# Designing a minibinder against a RelE/ParE family toxin

The target is a type II toxin-antitoxin system RelE/ParE family toxin from Methylorubrum.

Target sequence: MHAVIETPYFLADAKSAEVTPEEVEAIKATIADDPTCGDQIKGTGGARKVRIGGKGKGKSGGYRVFFFPTPPDVPVFLLRLLSKGQKSNLTKNERNAIKAYLSTLVDDYRESVRKAAAKLRRKRKR

Starting binder: NEEEELKEILKELIEAYNEYKKIDDEIAKKGELSVEFLKKWFKAYNNFQSKFVEAVVALEEYEKSQ

Every structure and binding effect described here is a computed prediction, not a measurement.

## The binder's two helices and connecting loop

Step 1 makes two changes in the binder's second helix: W to Y at position 41 and F to M at position 42. W41 rests against target T7, P8 and F77, and F42 against target F77, Y101, L105, D108 and Y109. Incorporating both is predicted to reduce affinity, so the starting binder stays. No reliable bound arrangement emerges. Smaller side chains may underfill this largely hydrophobic surface, though either change could be responsible.

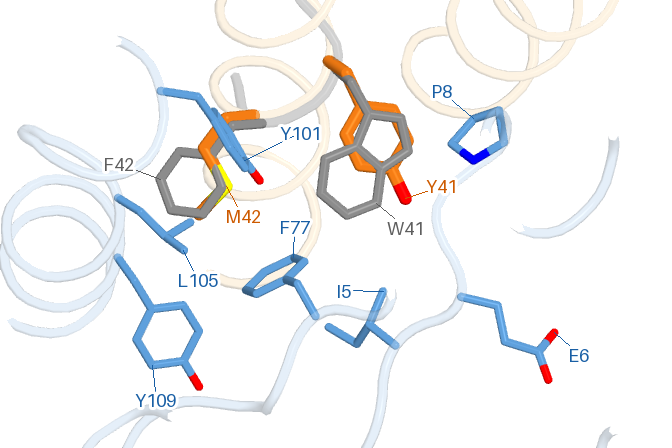
W to Y at position 41 and F to M at position 42 near target P8, F77 and Y101, with old side chains gray, new ones orange and target residues blue. In every panel, a dashed line is a polar contact in that particular model; the description keeps to bonds found in a majority of the models.

Step 2 changes D to F at position 24, where the first helix meets target P8. Relative to the starting binder, the modelled interaction is neither stronger nor weaker, and the change is dropped. The ring also reaches target T7 and L11, but salt bridges to target K123 and R126 disappear, perhaps offsetting the added contact.

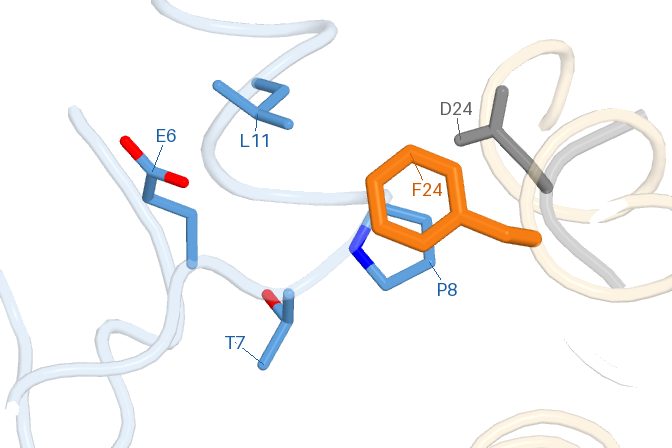
D to F at position 24, beside target T7, P8 and L11.

Step 3 combines L to Q at position 33, Y to D at position 45 and E to N at position 61. The loop residue L33 sits among target Y9, R80, E94 and I98, Y45 touches target I5 and F77, and E61 has no consistent partner. In predicted binding, this is a step backward. The complex becomes uncertain, plausibly because two hydrophobic contacts are handed to polar side chains.

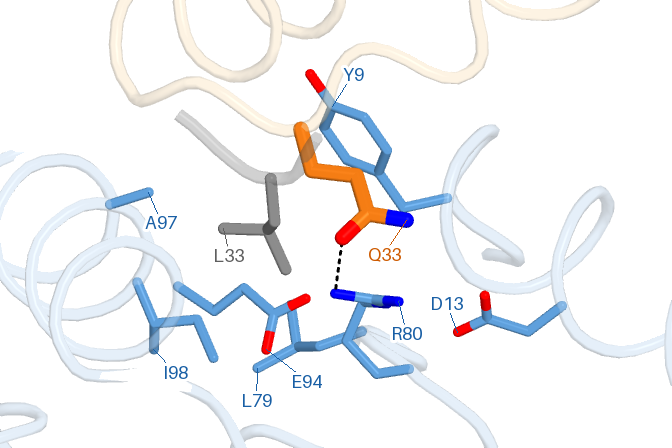
L to Q at position 33, near target Y9, R80 and I98.

Step 4 tries E to L at position 5 and L to N at position 33. Binder E5 forms salt bridges with target K123 and R126, and L33 occupies the site beside target Y9 and I98. The pair is expected to lower affinity and is discarded. Again the binder finds no convincing placement. Lost charge pairing or a polar group at position 33 could explain it.

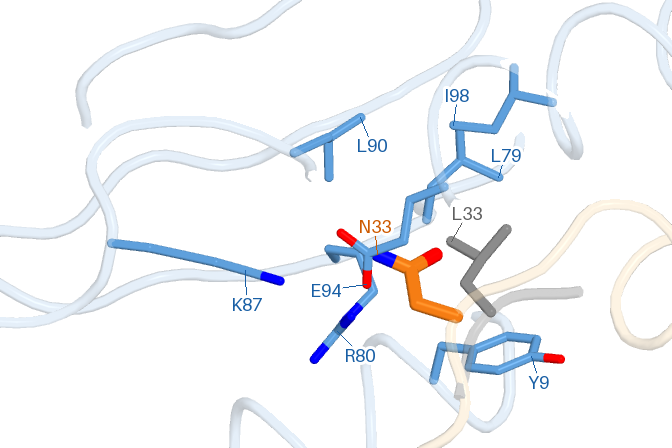
L to N at position 33, with the variant laid onto the earlier pose near target Y9, R80 and I98.

## The two ends of the second helix

Step 5 changes E to W at position 61, late in the second helix, where the glutamate makes no lasting target contact. Relative to the starting binder, this makes the predicted interaction stronger, giving a new best design so far. W61 lies against target L120 and R124. Its broad ring suits both leucine and the long arginine side chain, and probably extends the buried surface.

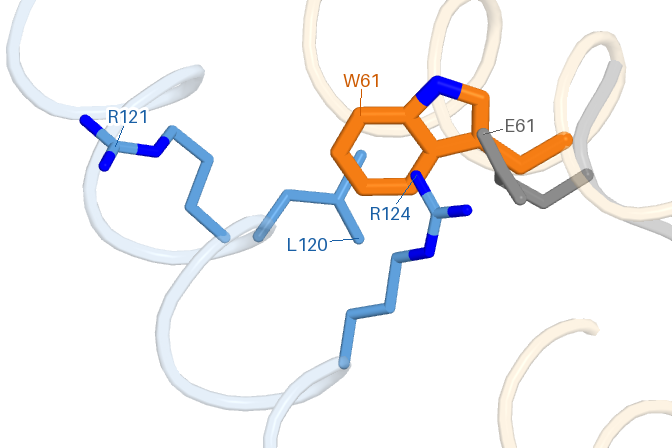
E to W at position 61, with the old binder laid onto the new pose near target L120, R121 and R124.

Step 6 alters the loop with G to S at position 31 and S to D at position 34. Both original residues graze target Y9, and S34 also brushes target A97. For computed binding, this is a setback from the best design so far, and neither is kept. Backbone hydrogen bonds form to target R80 and E94, while one to Y9 is lost. These contacts do not clearly explain the decline.

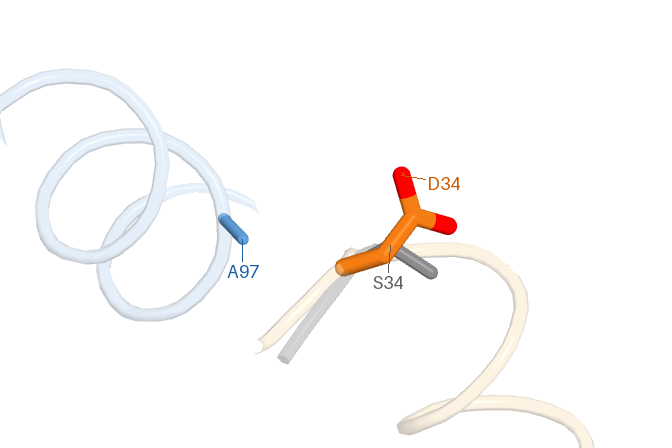
S to D at position 34, beside target A97.

Step 7 changes L to V at position 38, early in the second helix, where leucine nestles against target Y9, A97 and I98. Incorporating valine is predicted to reduce affinity, so L38 stays. No dependable complex is obtained. Valine is shorter and less favorable in helices, so it may fill this site poorly.

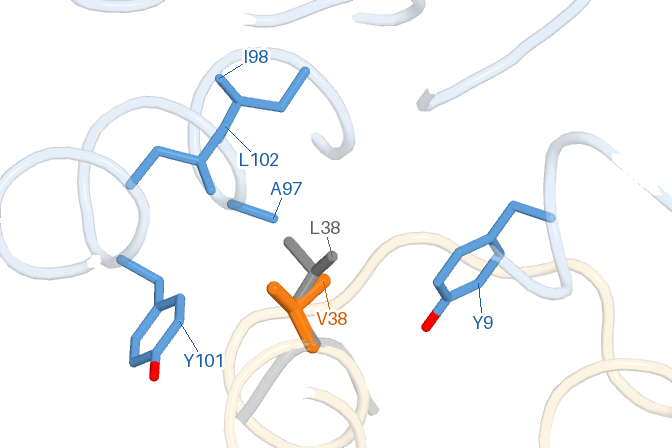
L to V at position 38, near target Y9, A97, I98 and Y101.

Step 8 brings together D to T at position 24, L to I at position 33 and E to Q at position 54. D24 touches target P8, and L33 target Y9, R80, E94 and I98. E54 lies along target K119 and L120 and pairs with K123. Relative to the best design so far, the modelled interaction is stronger, and all three changes carry forward. The salt bridge goes, but the packing remains, and binder positions 31 and 33 gain backbone hydrogen bonds to target R80 and E94. A better seated loop may help, although no single change can claim the credit.

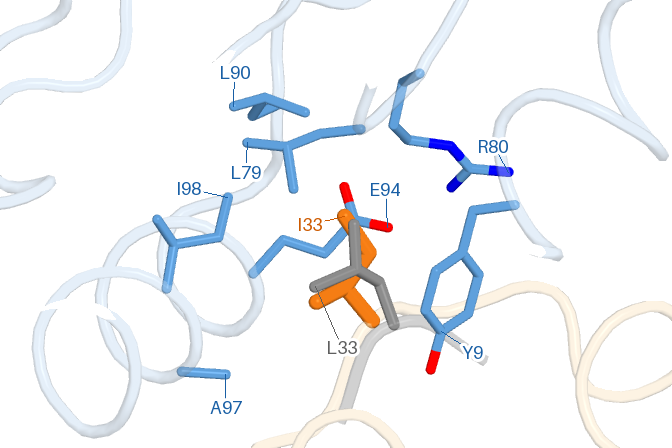
L to I at position 33, among target Y9, R80, E94 and I98.

## Around target Y101

Step 9 pairs L to V at position 38 with K to R at position 39. L38 now contacts target I98 and Y101, and K39 leans on Y101. In predicted binding, this is a large step backward, so both are dropped. Both new residues touch target Y101, but V38 trades I98 for Y9, and the loop loses contacts with target R80 and E94. As in step 7, valine may be too short.

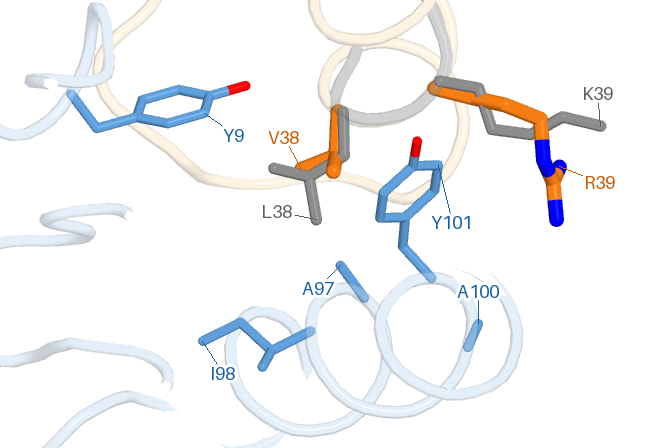
L to V at position 38 and K to R at position 39, near target Y9, I98 and Y101.

Step 10 changes F to H at position 37 and L to Y at position 38. F37 only skims target Y9, while L38 meets target I98 and Y101. Incorporating these is expected to cut affinity sharply, and they are set aside. The binding mode is left unresolved. Tyrosine may be too bulky here, though histidine could contribute.

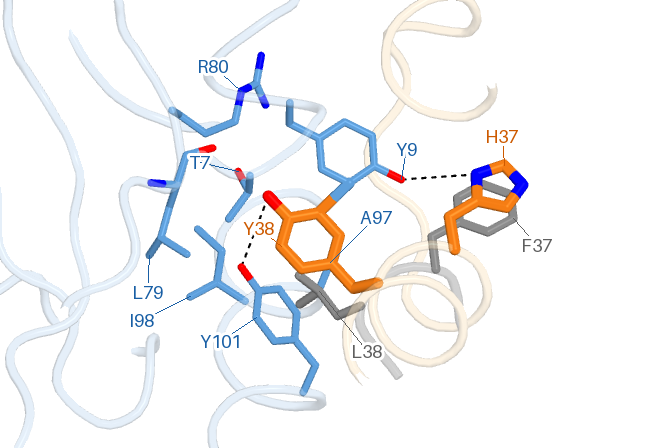
F to H at position 37 and L to Y at position 38, near target Y9, I98 and Y101.

Step 11 combines E to W at position 32 with L to Y at position 38. E32 hydrogen bonds to target T91 and lies against the similarly charged target E94, while L38 touches target I98 and Y101. Relative to the best design so far, the computed interaction is much weaker, and neither change stays. The model gives no trustworthy placement. Tyrosine is shared with step 10, which suggests crowding without proving it.

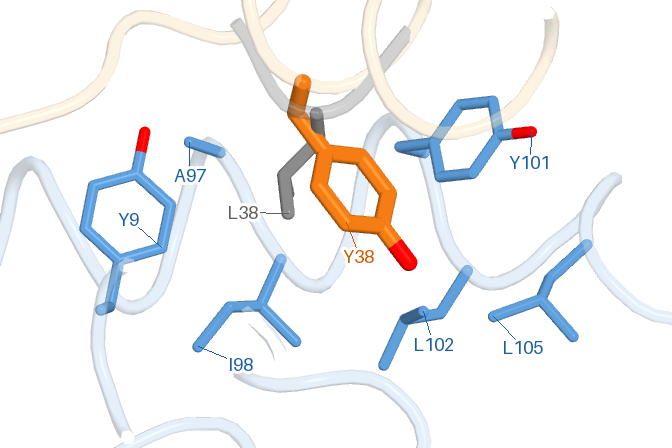
L to Y at position 38, with the variant laid onto the earlier pose near target Y9, I98 and Y101.

Step 12 changes V to L at position 35 and Q to M at position 49, both in the second helix. V35 contacts target A97 and Y101, and Q49 just reaches target Y109. In predicted binding, the pair is an improvement and joins the best design so far. L35 adds target A100, M49 settles against target Y109, and binder V53 and Q54 pick up target A116. Greater hydrophobic coverage of the target's helical surface is the likely reason.

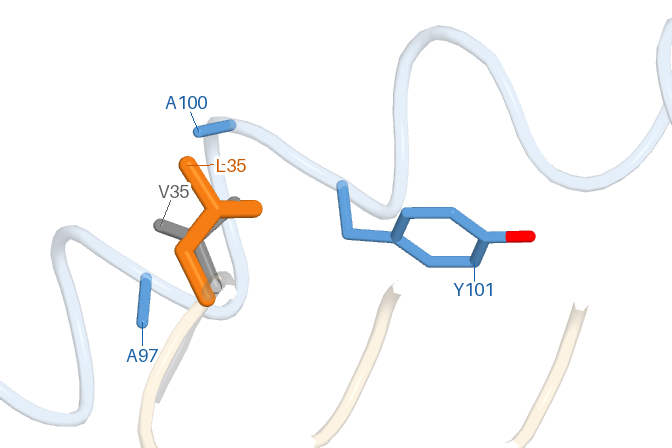
V to L at position 35, beside target A97, A100 and Y101.

Step 13 tries E to V at position 5 and F to M at position 42. Binder E5 now only brushes target K123 and R124, whereas F42 contacts target F68, F77, Y101 and L105. Incorporating both is predicted to reduce affinity greatly, so they are rejected. V5 has no regular partner, M42 misses target F68, and binder L38 slips off target A97 and I98. Together with step 1, this hints that methionine substitutes poorly for the ring.

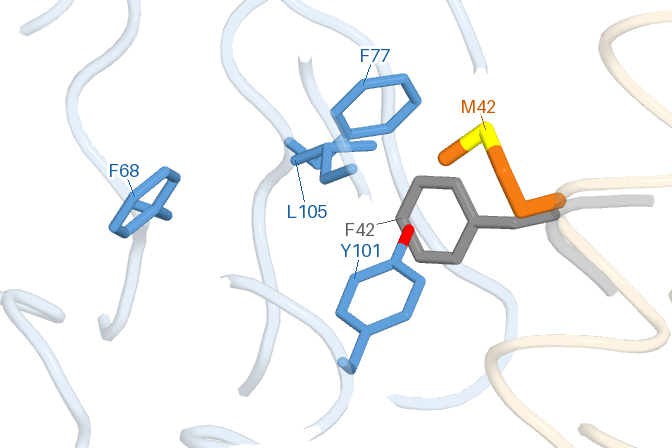
E to V at position 5 is not drawn in this view of F to M at position 42, near target F68, F77, Y101 and L105.

## Around target P8, Y9 and F77

Step 14 changes A to V at position 28, where the first helix touches target P8. Relative to the best design so far, this makes the modelled interaction much weaker, so A28 stays. Valine also reaches target A12, but the loop's hydrogen bond to target R80 disappears and binder L38 leaves target A97 and I98. The added bulk probably pushes the binder out of position.

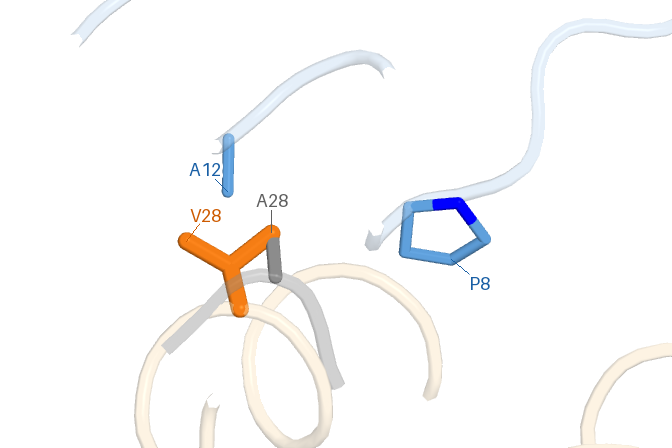
A to V at position 28, beside target P8 and A12.

Step 15 changes Y to F at position 45, whose ring contacts target I5, F77 and Y109. For predicted binding, this is neither a gain nor a loss, and Y45 is retained. Phenylalanine keeps the same partners, suggesting that the hydroxyl adds little.

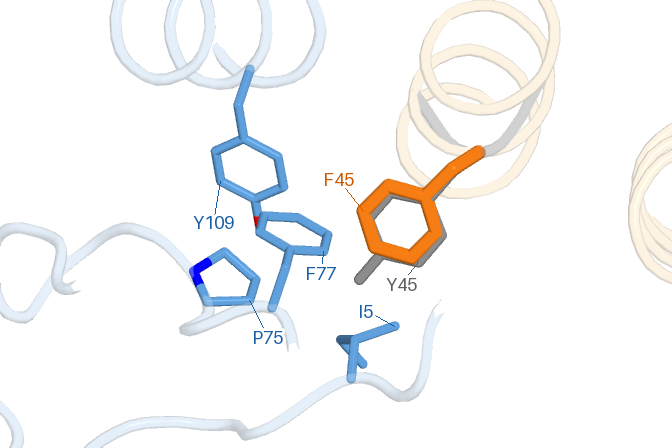
Y to F at position 45, among target I5, F77 and Y109.

Step 16 combines G to N at position 31, I to K at position 33 and L to M at position 35. The G31 backbone bonds to target R80, I33 sits among target Y9, R80, E94 and I98, and L35 covers target A97, A100 and Y101. These changes are expected to lower affinity substantially, and none is kept. N31 loses its bond, K33 retains only target Y9 and R80, and M35 shifts to target A97 and I98. Placing lysine's positive charge beside arginine may help unseat the loop.

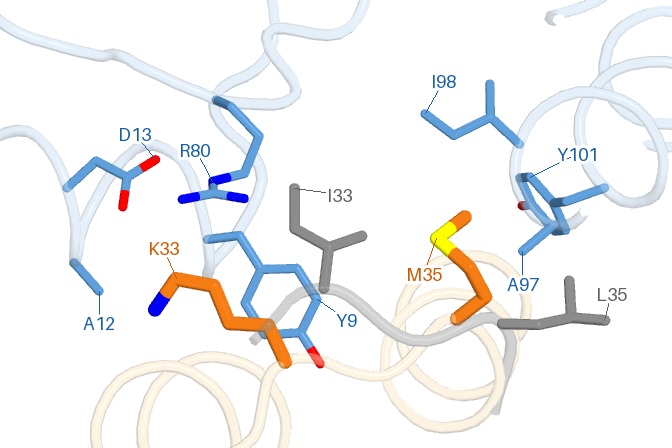
I to K at position 33 and L to M at position 35, with the old binder laid onto the new pose near target Y9, R80 and I98.

## From the loop along the second helix

Step 17 restores three starting residues: I to L at position 33, Q to E at position 54 and W to E at position 61. I33 holds its site and bonds to target E94, Q54 touches target A116, and W61 covers target L120 and R124. Relative to the best design so far, the computed interaction is weaker, so the reversal is dropped. E54 gains a salt bridge to target K119, but L33 lacks the backbone bond and E61 loses contact. Given step 5, removing tryptophan probably accounts for part of the loss.

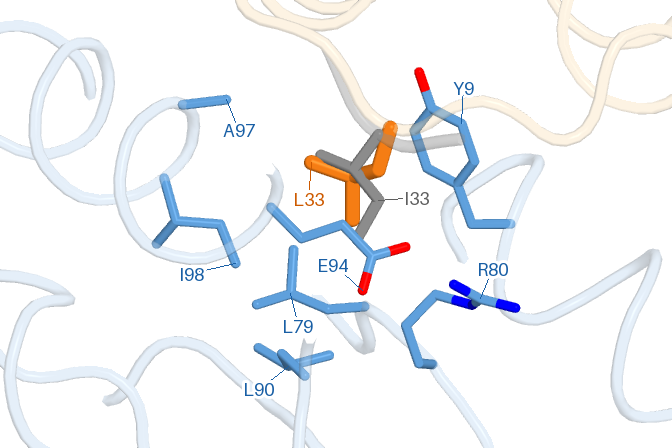
I to L at position 33, among target Y9, R80, E94 and I98.

Step 18 changes F to S at position 37 and S to A at position 50. F37 makes only glancing contact with target Y9, as S50 does with target S112 and A116. In predicted binding, this is an improvement, and both enter the best design so far. S37 and the binder's L38 backbone each hydrogen bond to target Y9, although some loop contacts are lost, and A50 remains a light contact. Serine may let the tyrosine settle closer, while alanine may stabilize the helix.

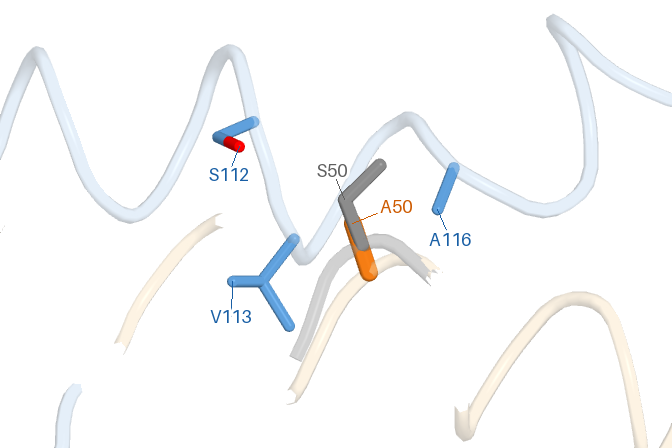
S to A at position 50, near target S112, V113 and A116.

Step 19 makes E to Q at position 32, F to R at position 42 and W to A at position 61. E32 grazes target Y9 and E94, F42 contacts target F77, Y101 and L105, and W61 spans target L120, R121 and R124. Incorporating these is predicted to reduce affinity markedly, so all are discarded. Q32 stays peripheral. R42 gains hydrogen bonds and a salt bridge to target D108 but loses F77, while A61 scarcely reaches the target. The polar gains apparently cannot offset losing both aromatic rings.

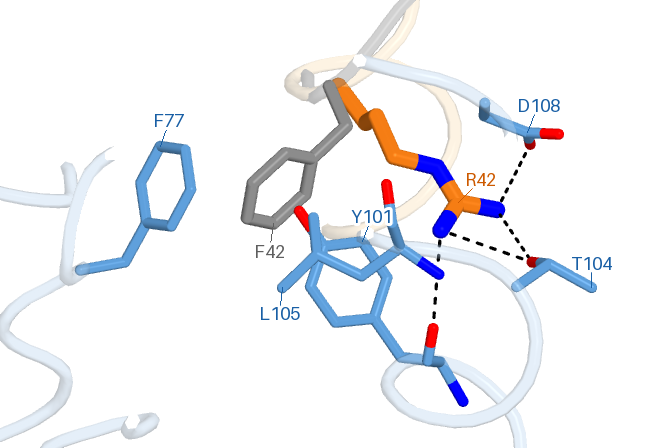
F to R at position 42, near target F77, Y101, T104 and D108.

## What the target wants from a binder

The best design overall comes from step 18 and also carries the changes from steps 5, 8 and 12. It has a confidently modelled interface and is predicted to bind far better than the starting binder.

Final binder: NEEEELKEILKELIEAYNEYKKITDEIAKKGEISLESLKKWFKAYNNFMAKFVQAVVALEWYEKSQ

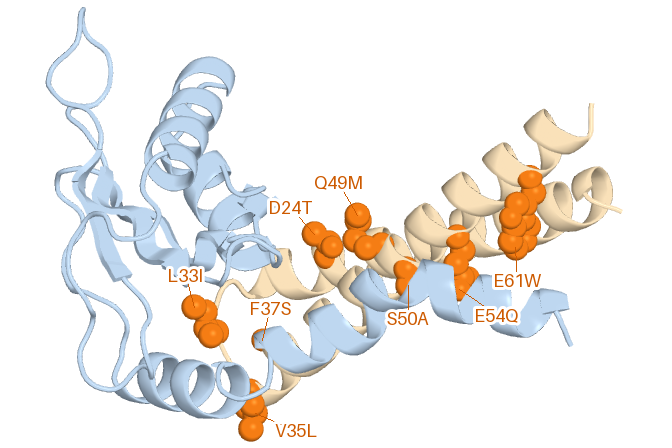
The whole final complex, with the target pale blue, the binder pale orange and side chains that differ from the start as orange spheres.

The predictions favor hydrophobic side chains of the right size along the binder's second helix. Changes tested alone support leucine at 38, against target Y9, A97, I98 and Y101, and tryptophan at 61, against target L120, R121 and R124. Either tyrosine or phenylalanine serves at 45. In the first helix, position 28 favors alanine beside target P8, while position 24 is more tolerant.

Evidence from combined changes is less certain. It favors W41 and F42 around target F77, a branched hydrophobic residue at 33, L35 with M49, and S37 with A50, the serine hydrogen bonding to target Y9.

The predictions argue against polar residues at 33, valine or tyrosine at 38, extra bulk at 28, and trading aromatic packing for salt bridges.